User: The target is the dATP/dGTP diphosphohydrolase N-terminal domain-containing protein from Phycisphaerae bacterium.

Target sequence: MRQIMYATKFPELKKEAEDFCRGYFNQFEENIKTWPNEDGYHHRIAAALNACSFLREIAKRSGNTSLEQEYARKMTLYQNRRHLLLKRKRW

Starting minibinder: SRAEIRRLKREARRLENEMMEIANTVYRKVIAALDALEHDPGLSPEEKERLERRTVAEVRAYAREYRAKNREFVRVMGRLEAAKAQ

This is the structural model for those sequences.
């Protein structure tokens, strides 16, 4: 809500999109932690990366530099995790 | 049994693919809507308002569908864990 309250264009759409994608991302983070060794693990990481990329874009369009940087850090975290998986051939 | 494990794995994969497709559809629709709202000089203020409201409604509908599929996914994963533990 707080991001929507300052002068950004189309705050209702940006807030609704952020809420959806935040919920989706949080659920995939929980799924990764709950089932770290299941066959779908690399797909969940790919989904988390896509969600972070979208959330970063919405934050950018909202002028929220702090939040944009938060999602950039999360992208790096999951990119590194994916590289470790590929290196170990755990897919 | 092995057959049950294979069935549950297929179902889990199907649900994950469906959830990913919902999210990808939302991403595409939202970005296209924002690009039009911000850059299309052919849209009147009234057309922009309708586009924004319609897109918000679509995101909400997709969010409901996503949540239902995720609940089923969690149930399927629980059954898969139980089947593997036999």
């Amino acid at each position: 809500m707080r991001q929507i309250m300052y002068a950004t264009k189309f705050p209702e759409l940006k807030k609704e999109a952020e809420d959806f994608c935040r919920g989706y991302f949080n659920q995939f983070e929980e799924n990764i932690k709950t089932w770290p060794n299941e066959d779908g693990y690399h797909h969940r990481i790919a989904a988390a990366l896509n969600a972070c990329s979208f959330l970063r874009e919405i934050a950018k369009r909202s002028g929220n530099t702090s939040l944009e940087q938060e999602y950039a850090r999360k992208m790096t975290l999951y990119q590194n995790r994916r590289h470790l998986l590929l290196k170990r051939k755990r897919w | 049994s092995r057959a049950e494990i294979r069935r549950l794995k297929r179902e889990a994969r199907r649900l994950e693919n469906e959830m990913m497709e919902i999210a990808n559809t939302v991403y595409r629709k939202v970005i296209a809507a924002l690009d039009a709202l911000e850059h299309d000089p052919g849209l009147s203020p009234e057309e922009k308002e309708r586009l924004e409201r319609r897109t918000v409604a679509e995101v909400r509908a997709y969010a409901r569908e996503y949540r239902a599929k995720n609940r089923e996914f969690v149930r399927v994963m629980g059954r898969l864990e139980a089947a593997k533990a036999q």

Model: All the structures and binding outcomes discussed here are computed predictions, not measurements.

User: On the binder's first helix, Y27 touches target C21, N50 and F54, while E38 touches target F10 and forms salt bridges with K14 and R61. Would Y27->T with E38->D disrupt binding?

Model: Yes, predicted binding weakens. T27 keeps only target F54, and D38 rests against target Y6 without either bridge. Binder K9 also loses its bridge to target D39. Both replacements may be too short for the old contacts.

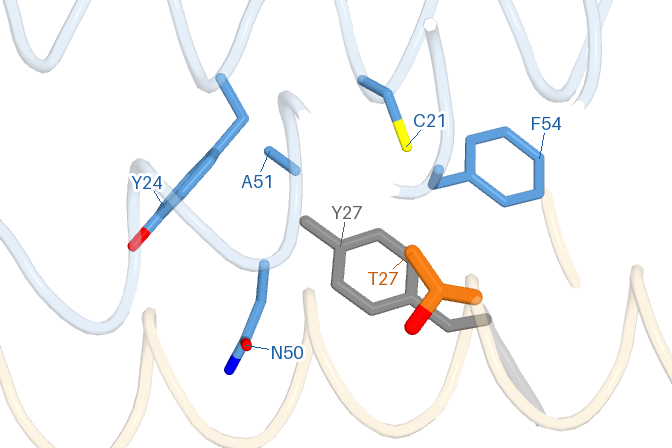
Y27->T, with the old side chain gray, the new one orange, and target residues including C21, N50 and F54 blue. Throughout, dashed lines are the polar contacts of just the one model drawn; a bond that most other predictions lack is treated as absent in the text.

User: Binder A23, on the first helix, touches target F20 and Y24. Following A23->V and E38->K, how does the mutant compare with the baseline, still the starting design?

Model: It is predicted to bind worse. V23 adds target F54, which binder V30 loses, and K38 lies against target Y6. A positive charge probably suits target K14 and R61 poorly.

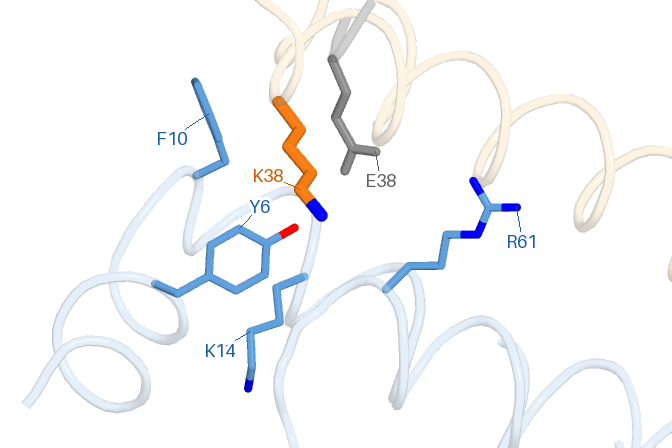
E38->K beside target Y6, F10, K14 and R61.

User: Binder M20, on the first helix, rests on target A47. Do M20->Y and E38->Q make a weaker binder?

Model: Yes, weaker in the prediction. Y20 adds target N50, but Q38 trades its old partners for target Y6. Neutral glutamine cannot form salt bridges, which may outweigh the extra packing.

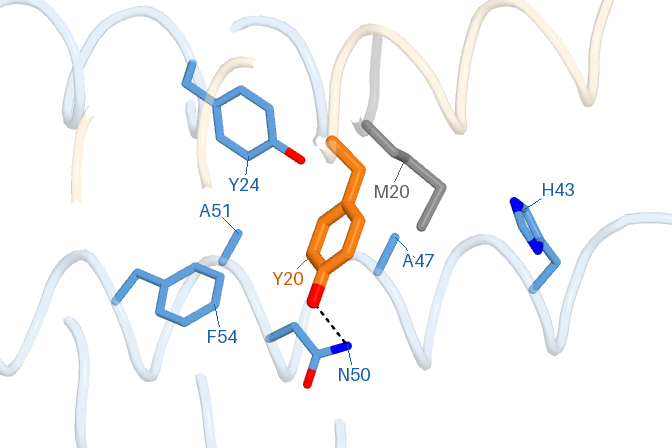
M20->Y among target H43, A47 and N50.

User: Binder M19, on the first helix, grazes target Y24. If M19->W and E38->I were the only differences from the baseline, would binding stay the same?

Model: No, it is expected to decrease. W19 settles against target Y24, but I38 only brushes target F10, and binder L34 loses target K14 and R61. The missing charge pairs are again a likely cost.

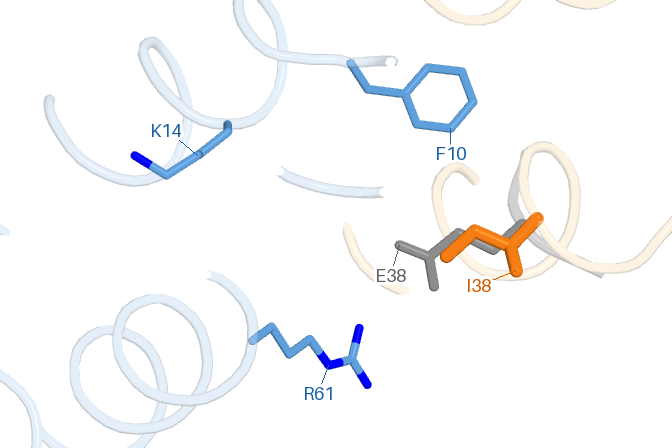
E38->I with target F10, K14 and R61.

User: The binder's first-helix V30 touches target A17 and F54, and its second-helix V56 touches target E12, L13 and E16. What would you expect from V30->I with V56->F?

Model: Much weaker predicted binding. I30 meets target A17 and I58, and F56 meets target E16 and F20, while binder A23 and V26 lose that F20. The added bulk seems to disturb an already close fit.

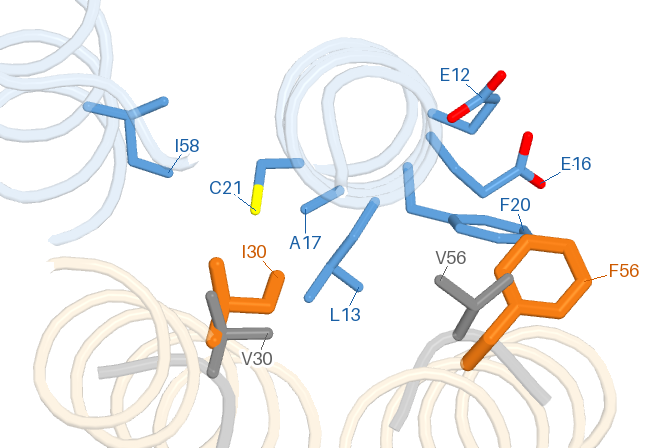
V56->F and V30->I around target E16, A17, F20 and I58.

User: Would Y27->R with V56->A disrupt binding?

Model: No, modelled binding looks undisturbed, and the baseline stays. R27 lies against target F54 and hydrogen-bonds to S53, while A56 keeps all of valine's partners. Arginine's long stem may partly stand in for the ring.

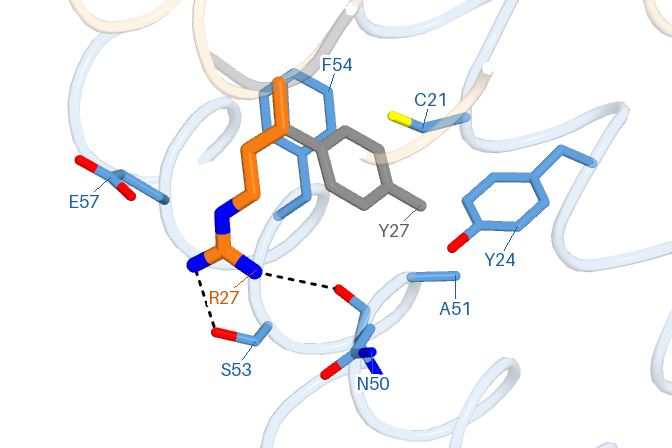
Y27->R near target S53, F54 and E57.

User: Binder E81, on the second helix, leans on target W35. Following Y27->T and E81->K, how does binding compare with the baseline?

Model: It is computed to be worse. T27 again holds only target F54, and K81 finds no lasting partner. Lost packing at either site could be responsible.

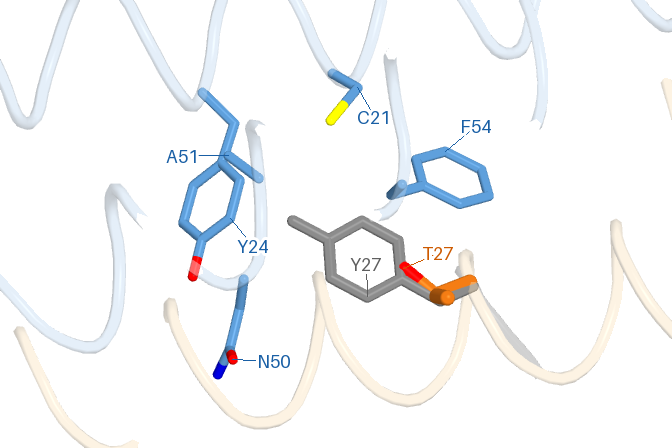
Y27->T facing target C21, Y24, N50 and F54.

User: Binder V59, on the second helix, touches target E16 and F20. Do A23->Y and V59->R make a weaker binder?

Model: Yes, far weaker by prediction. Y23 adds target C21 and A51, and R59 bridges to target E16, but binder Y27 loses target C21 and N50, and binder V30 loses target F54. The larger side chains may crowd their neighbours.

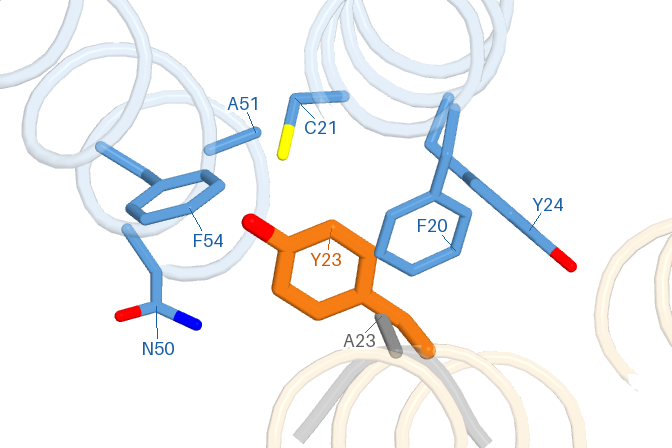
A23->Y among target F20, C21, Y24 and A51.

User: On the binder's second helix, A63 touches target F20. Binder E52 touches target F10 and L13, hydrogen-bonds to the latter's backbone, and sits near like-charged target E12. With only E52->L and A63->M, would binding stay the same?

Model: No, it is predicted to fall sharply. L52 keeps only its packing against target L13, and M63 still meets target F20. Losing the hydrogen bond or crowding F20 may outweigh any relief from repulsion.

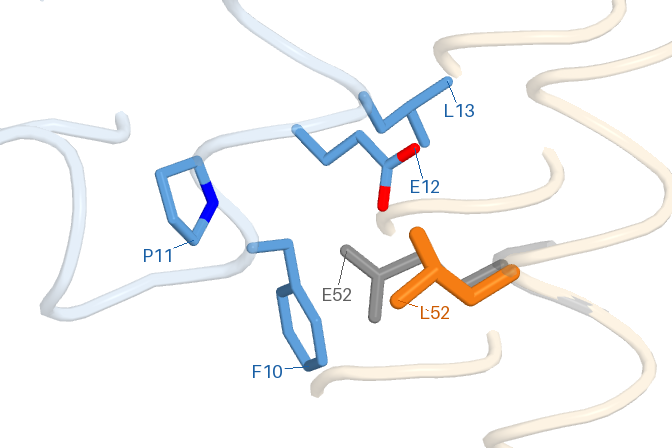
E52->L beside target F10, E12 and L13.

User: Binder K9, on the first helix, forms a salt bridge with target D39. What should K9->E with E38->Q do to binding?

Model: Probably weaken it, according to the prediction. E9 puts a negative charge near target D39, and Q38 hydrogen-bonds to target Y6. That bond seems a poor exchange for salt bridges at both ends of the helix.

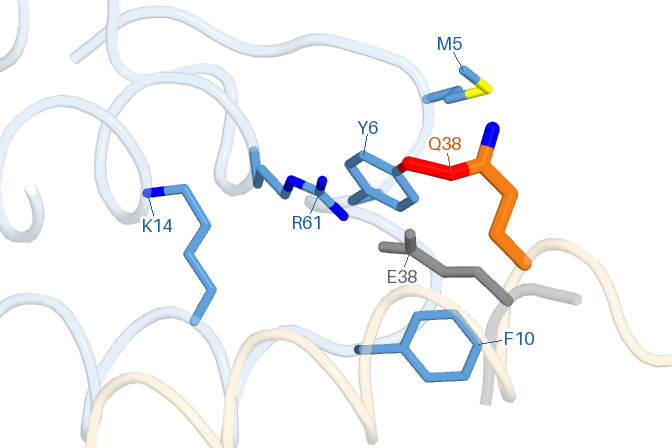
E38->Q with target Y6, F10, K14 and R61.

User: Would V30->M with E38->L disrupt binding?

Model: Yes, predicted binding suffers badly. M30 keeps target A17 but loses F54, as does binder I31. L38 retains target F10 without the bridges. Poorer packing and lost charge pairing probably compound each other.

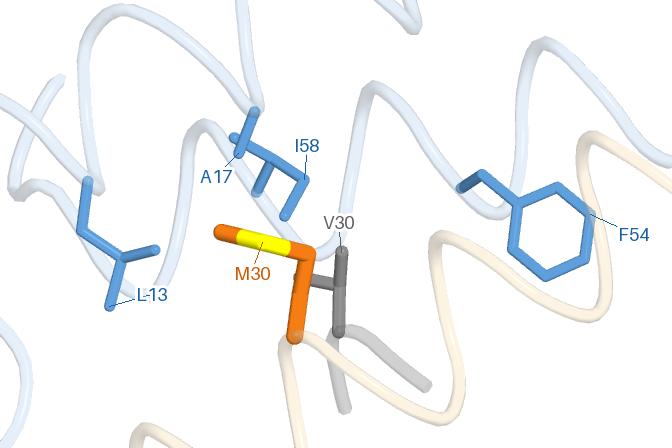
V30->M near target A17, F54 and I58.

User: Binder H39, on the first helix, has no stable contact with the target. Following H39->N and E81->V, how does the mutant compare with the baseline?

Model: It is predicted to bind better, so both mutations enter the baseline. N39 still has no steady partner, and V81 keeps target W35. Binder E16 gains target F28, while binder Y27 loses target C21 and N50. Valine may suit the tryptophan better than glutamate does, but the contacts do not clearly explain the gain.

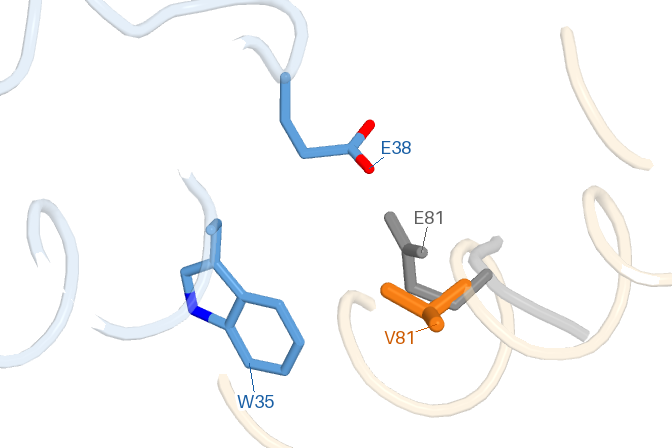
E81->V beside target W35 and E38.

User: Binder M77, on the second helix, touches target W35 and E38. Do A63->F and M77->L make this new baseline a weaker binder?

Model: Yes, much weaker in the model, and the binder shifts position. F63 meets target I4, E16, A17 and F20, and L77 adds target Y41, but binder L34 loses target L13 and K14. A ring probably does not fit in alanine's space.

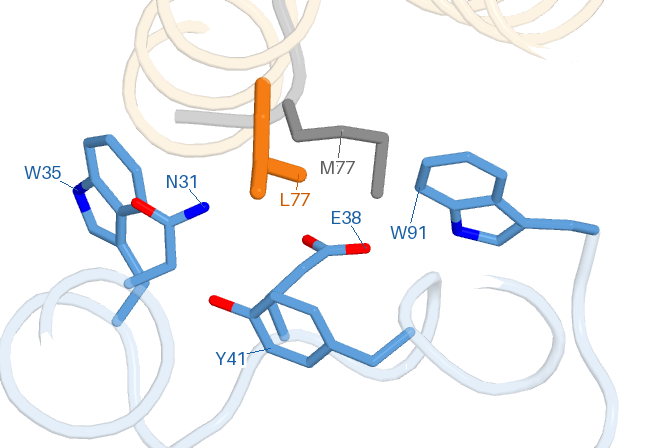
M77->L near target W35, E38 and Y41, with the old binder overlaid on the new pose.

User: Binder E16, on the first helix, touches target F28 and bridges to R44. If E16->D and E38->P were the only changes, would binding stay the same?

Model: No, a large decrease is predicted. D16 keeps the bridge to target R44 but loses F28, and P38 touches only target Y6. Besides removing salt bridges, proline may distort the helix.

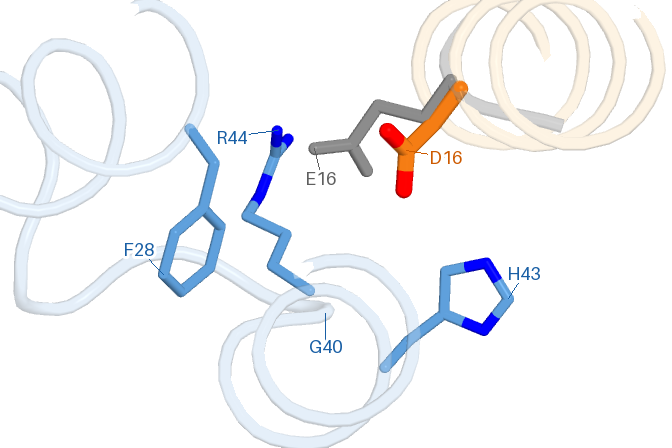
E16->D with target F28, H43 and R44.

User: What would you expect binder mutations K9->S and E16->Y to do?

Model: They are expected to weaken binding. S9 loses target D39. Y16 lies against target F28, H43, R44 and A47 and hydrogen-bonds to the H43 backbone. That broader contact apparently cannot repay the salt bridges lost at both positions.

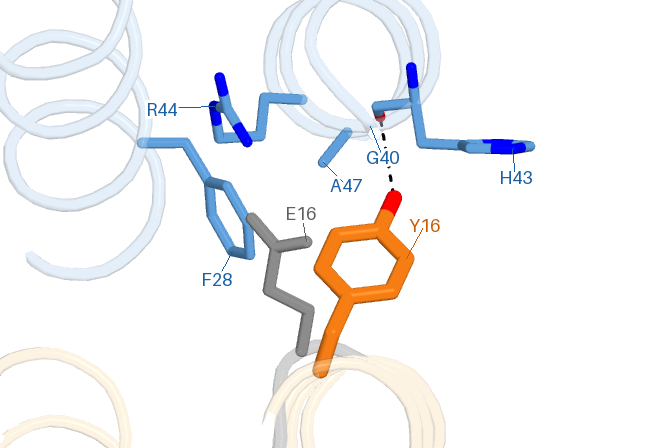
E16->Y among target F28, H43, R44 and A47.

User: Binder N24, on the first helix, hydrogen-bonds to target N50. Would N24->H with M77->Y disrupt binding?

Model: No, predicted binding is about the same, and neither is kept. H24 preserves the hydrogen bond, while Y77 holds target W35 and exchanges target E38 for T34. Both seem to do much the same job as before.

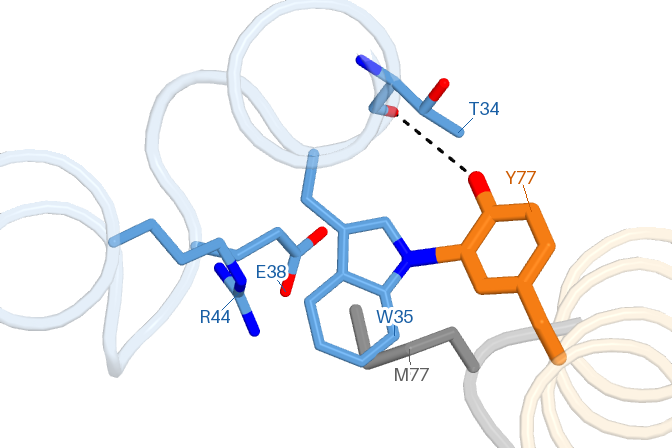
M77->Y beside target T34, W35 and E38.

User: Binder Y27 now touches target F54 and E57, and binder F73, on the second helix, touches target N31. Following Y27->R and F73->H, how does binding compare?

Model: It is predicted to be comparable, so the baseline stands. R27 keeps target F54, hydrogen-bonds to S53 and bridges to E57, while H73 only skims target N31 and W35. A gain at one site may offset a loss at the other.

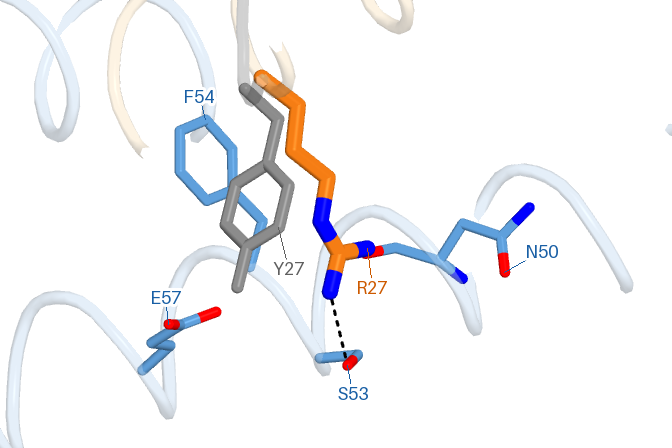
Y27->R facing target S53, F54 and E57.

User: Binder V56 still touches target E12, L13 and E16. Do Y27->F and V56->I make a weaker binder?

Model: No, a stronger one by prediction, and both join the baseline. F27 nestles among target F20, C21, Y24, N50, A51 and F54, while I56 keeps target E12 and L13. Dropping the hydroxyl plausibly lets the ring settle into this largely nonpolar pocket, though I56 may also contribute.

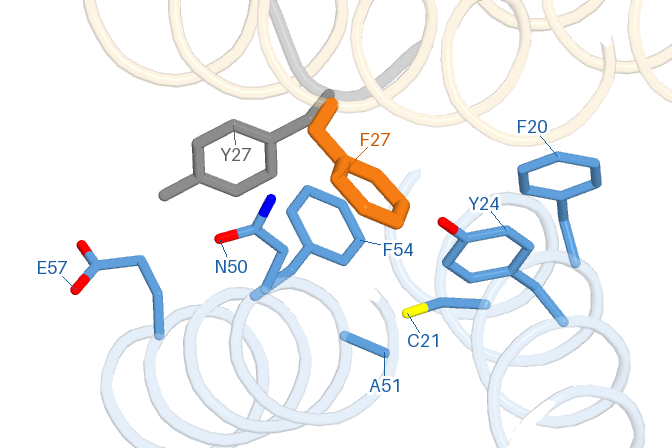
Y27->F among target F20, C21, Y24, N50, A51 and F54.

User: If A23->V and E38->G were the only differences from that baseline, would binding stay the same?

Model: No, it is predicted to drop steeply. V23 adds target F54, but binder F27 loses target F20 and C21, and G38 only grazes target Y6 and F10. Valine may crowd the ring, while glycine removes the bridges and may loosen the helix.

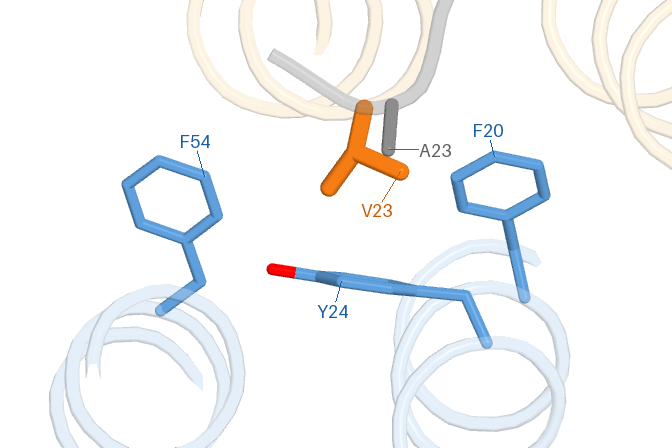
A23->V with target F20, Y24 and F54.

User: Which design is best overall?

Model: The one carrying Y27->F, H39->N, V56->I and E81->V. It is predicted to bind far better than the start, with a confidently modelled interface.

Its sequence: SRAEIRRLKREARRLENEMMEIANTVFRKVIAALDALENDPGLSPEEKERLERRTIAEVRAYAREYRAKNREFVRVMGRLVAAKAQ

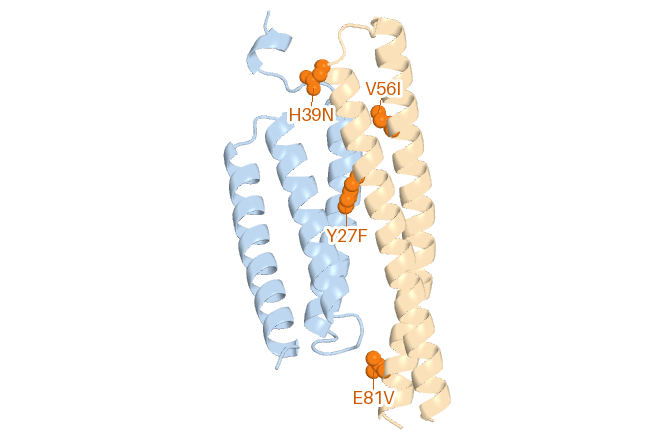
The final complex, with the target pale blue, the binder pale orange, and side chains that differ from the start as orange spheres.

User: What does this target want from a binder?

Model: The predictions favor a closely fitted nonpolar core flanked by salt bridges. At binder position 27, phenylalanine fills the pocket between target F20 and F54. Arginine appears tolerated there, while both threonine mutants fare worse. The best design keeps compact side chains at binder A23, V30, V59 and A63, with isoleucine at 56, and places binder M77 against target W35.

Around that core, the predictions favor glutamate at binder 38, pairing with target K14 and R61. Every mutant that replaces it is predicted to bind worse, even with aspartate. They also favor glutamate at binder 16, which reaches both target F28 and R44. Binder positions 24, 73 and 77 seem more permissive.

The changes to avoid are removing those salt bridges and enlarging the compact core residues, since extra contacts often come at a neighbour's expense. All the mutations come in pairs, so each single-position preference remains an inference.